# Design review: a nanobody against phosphoheptose isomerase

The binder covers a largely hydrophobic surface on phosphoheptose isomerase from a Phycisphaerae bacterium. A helix near the target's C-terminus runs through the site, flanked by the target's N-terminus and by a short strand that leads into a loop.

Target sequence: MTALIKNVQLALGNGHMILTCGNGGSAAEALHLSEELIGRYRSSRAPLKSICLCADTTALTCIANDFGFDHIYSRQVEALASKGDQLIVLSTSGNSPNILRALEVARARGAGTIGLLGADGGKARALCDLSIVVSGVDGAAVQEIHQMIIHILCESLEPA

Starting nanobody (VHH, 116 residues): EVQLVESGGGQVETGGSLRLSCQASGSTSSIYLMAWFRQRPGKEREFVATIIGKTGIITYGSSVKGRFTISRDNAKSTVYLQMNSLKPEDTAVYYCYALLDDGHSWGQGTQVTVSS

Every structure and binding outcome here comes from prediction, and none has been measured. Residues are numbered sequentially along each chain, not by an antibody scheme.

In the starting design, the binder's framework residues F37 and F47 lie against the target helix between A141 and M148. CDR1 and CDR2 continue along it toward I152 and E155, while CDR3 reaches both the target's N-terminus and its strand at V134. Each candidate is made from, and compared with, the incumbent, meaning the best design so far.

## 1. Y32E

The Y32E variant is dropped, as it is predicted to bind far worse than the starting design. In CDR1, Y32 rests against target M1, I5 and I152 and hydrogen-bonds to T2. With glutamate there, the binder cannot be placed reliably on the target. A likely reason is that the edit removes a broad ring and brings a charge into a nonpolar patch.

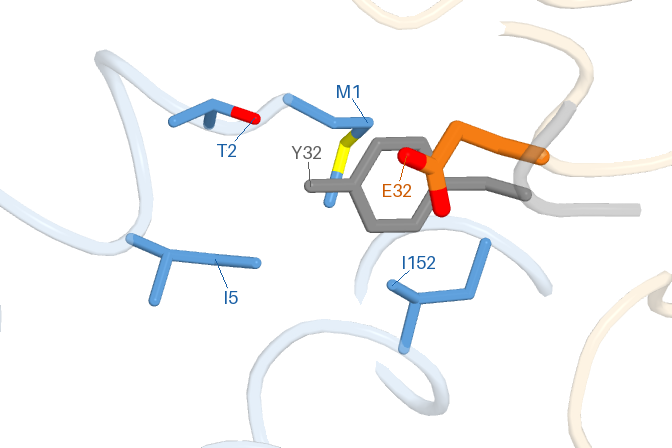
Y32E beside target M1, T2, I5 and I152, with the old side chain in gray, the new one in orange and target residues in blue. In every panel, a dashed line is a polar contact in that particular model; the text follows the consensus of the predictions, so the two can differ.

## 2. H104F

Against the target, H104F makes for an essentially unchanged binder in the prediction, so the incumbent stays. In CDR3, H104 lies against target V134, whereas phenylalanine only grazes V133 and S135. The framework gains contacts with target V137, D138 and A141, but with no net benefit. A more hydrophobic ring seems to offer little at this edge of the site.

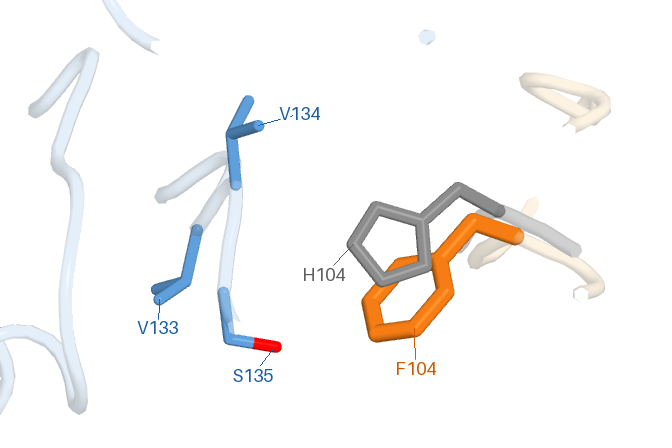
H104F near target V133, V134 and S135.

## 3. Y32F and I57Y

With Y32F and I57Y, the binder likely ranks above the incumbent, and both edits carry forward. F32 keeps its hold on target M1 and I152 but gives up I5 and the hydrogen bond to T2. In CDR2, Y57 retains the isoleucine's contact with target R42 and also reaches H151. Elsewhere, binder I52 meets target M148, and binder T55 and D101 gain hydrogen bonds to target E155 and the T2 backbone, respectively. Wider coverage of the helix may explain the improvement, but neither edit can be credited alone.

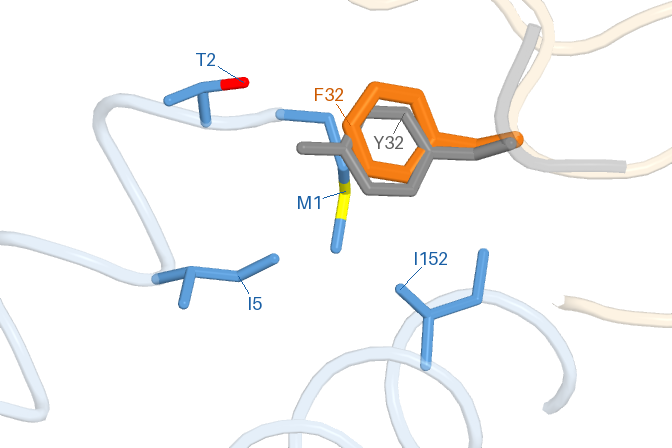
Y32F beside target M1, T2, I5 and I152.

## 4. F32I

Once F32I is introduced, predicted binding becomes far weaker, and the edit is discarded. F32 spans target M1 and I152, while isoleucine reaches only M1. The shorter, β-branched side chain is still hydrophobic, but it apparently cannot bridge the target's N-terminus and the helix.

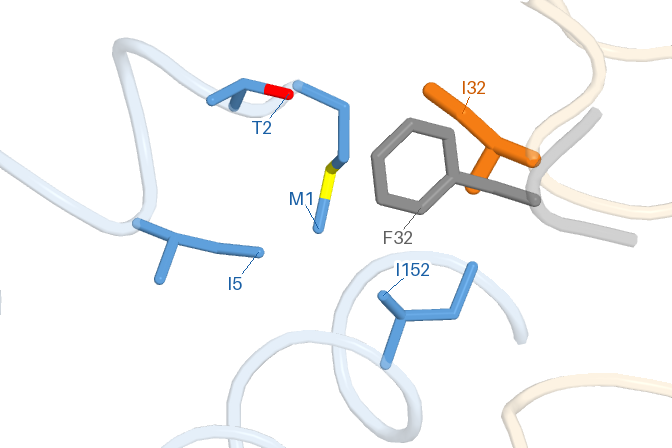
F32I with target M1, T2, I5 and I152.

## 5. H104E

The H104E variant is predicted to bind better and becomes the incumbent. Before the edit, H104 touches target V134 and S135 and hydrogen-bonds to S135. Glutamate lets go of V134, keeps the S135 interactions and adds a hydrogen bond to that residue's backbone. A carboxylate can accept bonds from both a hydroxyl and a backbone amide, which plausibly suits this loop.

Packing also shifts elsewhere. Binder L33 moves from target I152 to I145, binder F47 moves from target M148 to A141, and binder F37 picks up target V137. Binder E44 loses its contact with the like-charged target D138.

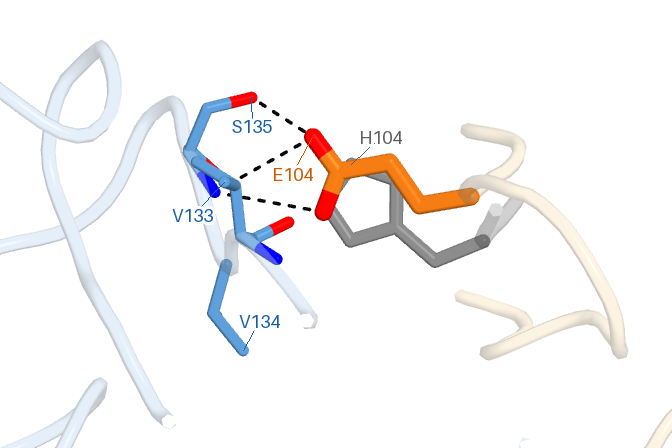
H104E beside target V133, V134 and S135.

## 6. D101F

D101F makes for a far worse predicted binder and is not kept. In CDR3, D101 holds the target's N-terminus through a backbone-to-backbone hydrogen bond with M1 and bonds to the backbone and side chain of T2. The phenylalanine variant yields no trustworthy model of the complex. Its ring cannot replace the carboxylate's hydrogen bonds, and its bulk may also disturb the backbone pairing.

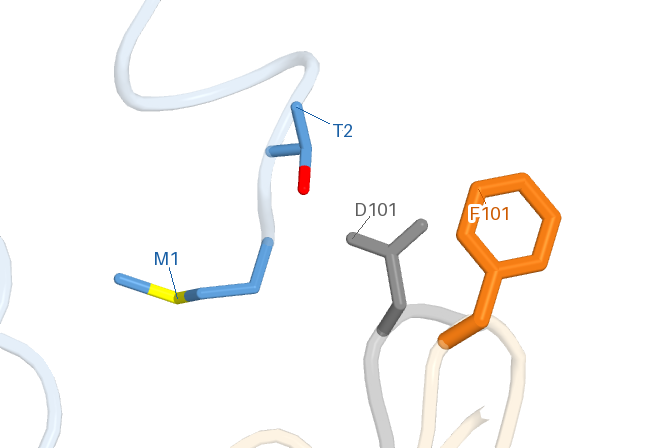
D101F next to target M1 and T2.

## 7. I52V and E104Q

With I52V and E104Q, the candidate likely ranks below the incumbent, so neither edit is retained. In CDR2, V52 touches target M148 and I152, just as isoleucine does. Q104 keeps the hydrogen bond to the target S135 backbone but loses the glutamate's side-chain bond and packing there. The looser hold on S135 is the more visible explanation, although the smaller valine could contribute too.

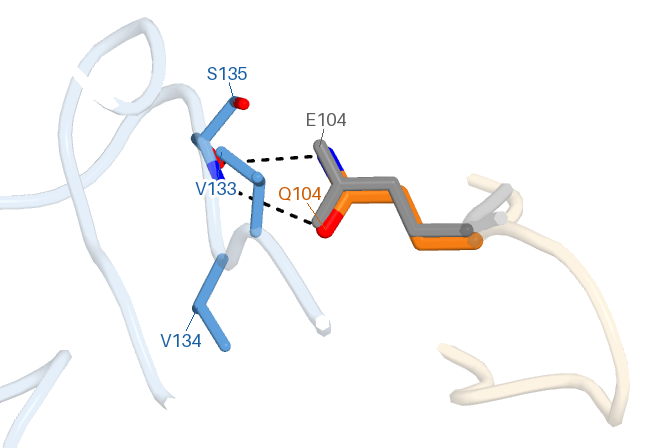
E104Q near target V133, V134 and S135.

## 8. Y97L and L100I

Once Y97L and L100I are introduced into CDR3, the binder is expected to be far weaker, and the incumbent stands. Y97 only brushes target V134 and I145, whereas L97 settles against I145. Binder position 100 makes marginal contact with target M1 with either side chain.

Around the edits, binder L33 shifts from target I145 to I152, and binder F37 from target V137 to E144. Binder A35 gains target M148, and binder F47 loses target A141. This rearrangement may be costly, but the pair alone does not show how the loss divides between the edits.

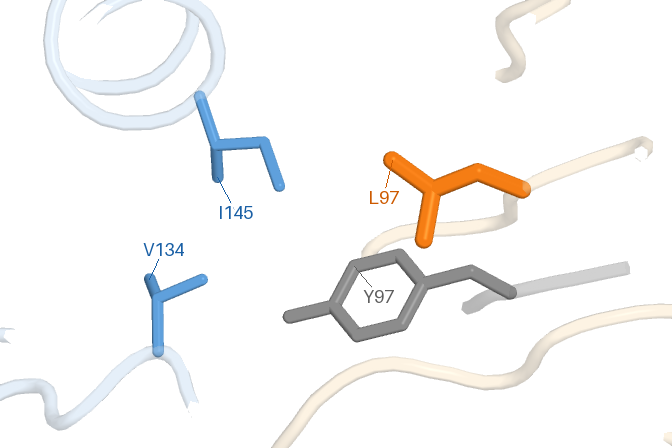
Y97L beside target V134 and I145.

## 9. Y97L

The Y97L variant on its own is predicted to bind worse and is dropped. Leucine again trades the tyrosine's light contacts for packing against target I145, with the same shifts in neighboring residues. The tyrosine may therefore help seat the surrounding side chains. The loss is smaller than with both edits, which suggests that L100I adds a penalty in that pairing, though its contacts do not show why.

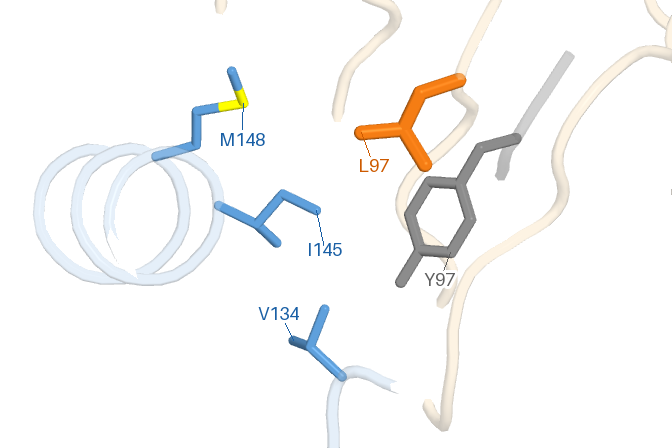
Y97L with target V134, I145 and M148.

## 10. D102E

Against the target, D102E makes for about the same predicted binding, and D102 stays. Neither side chain at this CDR3 position holds a lasting contact with the target. Lengthening it while keeping its charge appears to matter little.

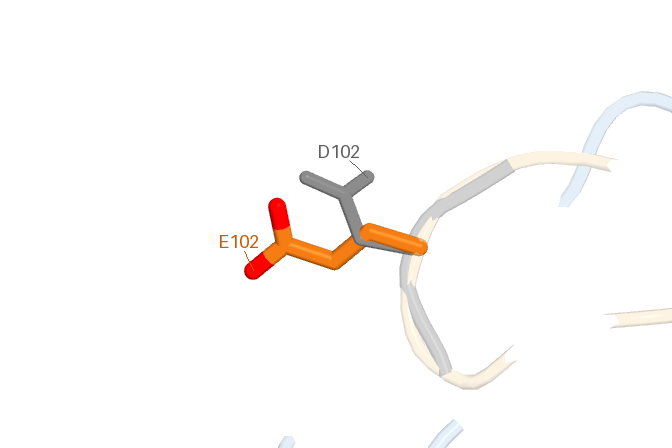
D102E, with no target residue close enough to be drawn.

## 11. F32L

With F32L, the binder likely ranks below the incumbent, and F32 is retained. Leucine keeps target M1 but loses I152, and a new contact between binder D101 and target T2 does not compensate. The penalty is milder than with isoleucine, perhaps because leucine branches farther from the backbone. Both results suggest that it takes an aromatic ring to span this patch.

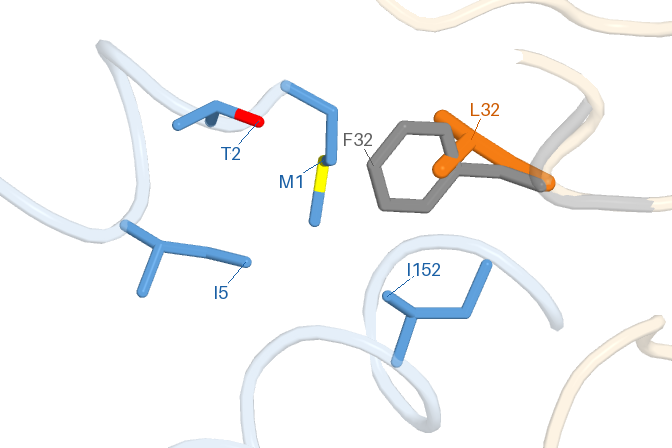
F32L beside target M1, T2, I5 and I152.

## 12. S29D

Once S29D is introduced, modelled binding is neither noticeably tighter nor weaker, so the edit is not adopted. This CDR1 position has no persistent contact with the target as serine or aspartate. The added charge probably sits in solvent.

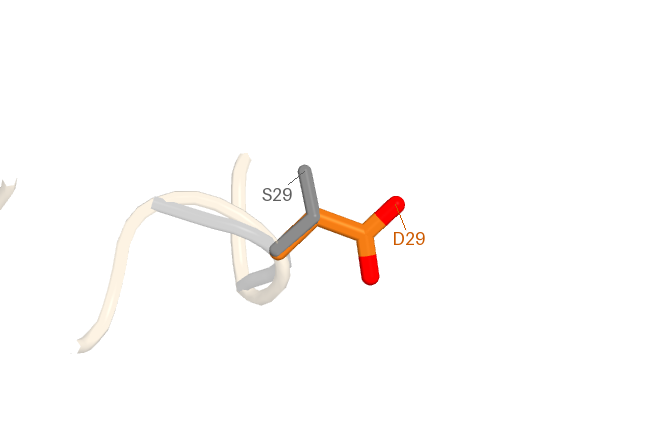
S29D, with no target residue near enough to show.

## 13. Y57G

The Y57G variant is set aside, with binding predicted to be worse. In the incumbent, Y57 lies across target M148 and H151, while glycine manages only a glancing contact with M148. The lost packing is the likely cause, and extra flexibility in CDR2 may add to it. This supports a role for the tyrosine without proving that it drives the gain in candidate 3.

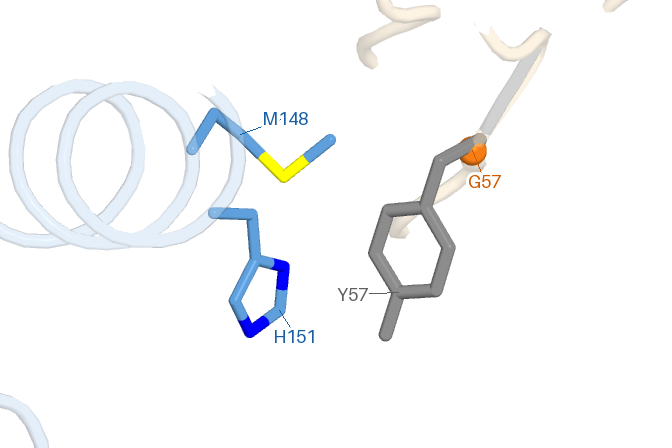
Y57G next to target M148 and H151.

## 14. G53I

G53I makes for a better predicted binder, which becomes the incumbent. Neither glycine nor isoleucine at this CDR2 position touches the target consistently, so the contacts do not explain the gain. One possibility is that replacing a flexible glycine steadies the loop that presents binder I52, T55 and Y57.

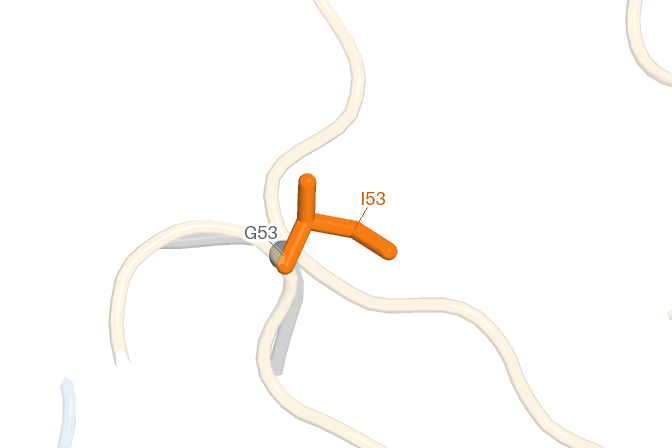
G53I, with no target residue close enough to appear.

## 15. L99I and D101E

With L99I and D101E, the candidate likely ranks below the incumbent, and both CDR3 edits are discarded. L99 rests on target I149, whereas I99 meets I145 instead. E101 pairs its backbone with target M1 and T2 and lies against T2, but the aspartate's side-chain hydrogen bonds are gone. Binder F32 gains target I5, and binder L33 exchanges target M148 for I152. Both edits preserve chemistry while altering shape, and either could account for the loss.

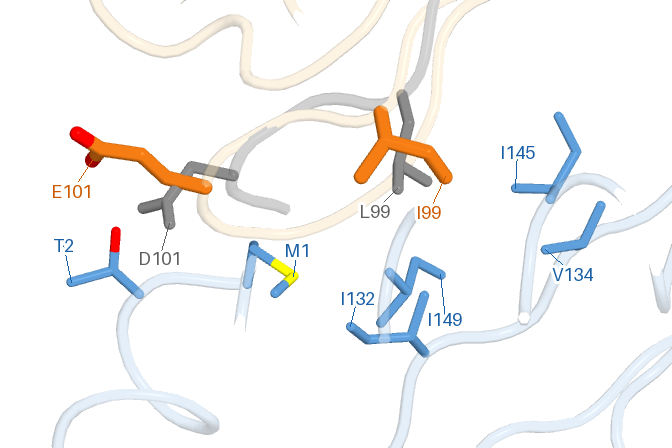
L99I and D101E with target M1, T2, I132, V134, I145 and I149.

## 16. L33W

Once L33W is introduced, the binder is predicted to be far weaker, and L33 stays. This CDR1 leucine sits against target I145 and M148 in the middle of the interface. With tryptophan, no dependable bound arrangement emerges. The large indole probably does not fit the space.

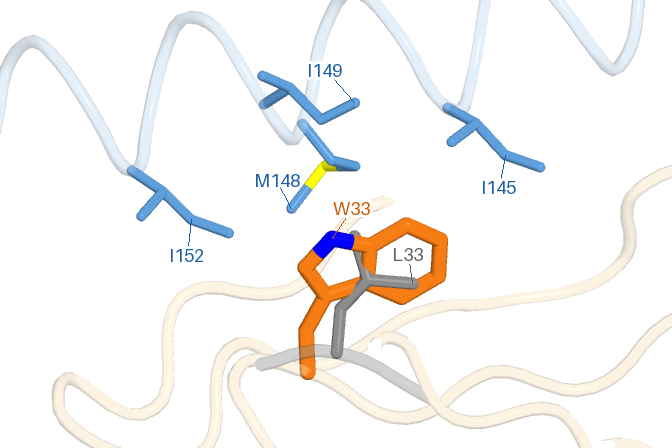
L33W beside target I145, M148, I149 and I152.

## 17. L33F

The L33F variant is dropped, since its computed binding is far worse. Phenylalanine touches target I145 and M148 as leucine does, while binder T59 loses its contact with target M148. That change hardly explains so large a loss. Taken with L33W, it suggests that a rigid aromatic side chain crowds this position.

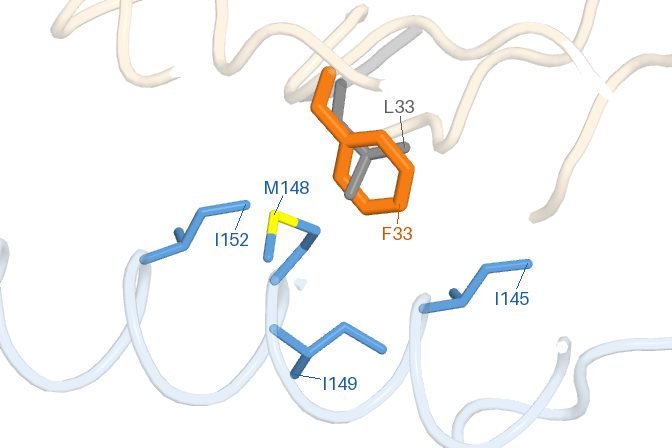
L33F with target I145, M148, I149 and I152.

## The resulting design

The best design is candidate 14, which carries Y32F, G53I, I57Y and H104E. It is predicted to bind far better than the starting nanobody, and its interface is modelled with confidence.

Final sequence: EVQLVESGGGQVETGGSLRLSCQASGSTSSIFLMAWFRQRPGKEREFVATIIIKTGYITYGSSVKGRFTISRDNAKSTVYLQMNSLKPEDTAVYYCYALLDDGESWGQGTQVTVSS

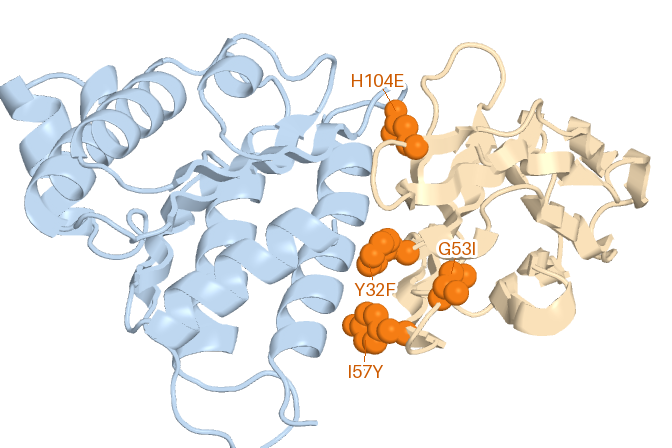
The whole final complex, with the target in pale blue, the binder in pale orange and side chains that differ from the start as orange spheres.

## What this target wants from a binder

The predictions favor closely fitted hydrophobic packing along the target helix. Binder position 32 does best with an aromatic ring bridging target M1 and I152, and position 33 with leucine against target I145 and M148. Tyrosine suits binder position 57, over target M148 and H151, and is preferred to leucine at position 97, beside target I145. Binder I52 and L99 extend this surface, though each is edited only as part of a pair. Binder F37, R45, F47, T50, T55, T59 and W106 also contact the target but remain untested.

At the edges, the predictions favor acidic side chains that accept hydrogen bonds: binder D101 at the target's N-terminus and E104 at target S135. Away from direct contact, isoleucine is preferred to glycine at binder position 53, while S29D and D102E make little difference.

On the same computed evidence, the binder changes to avoid are glutamate or a branched aliphatic residue at 32, an aromatic at 33, glycine at 57, leucine at 97 and phenylalanine at 101. Conservative swaps also deserve caution, since I52V with E104Q and L99I with D101E both lower predicted binding. At this site, side-chain length and shape appear to matter alongside chemical class.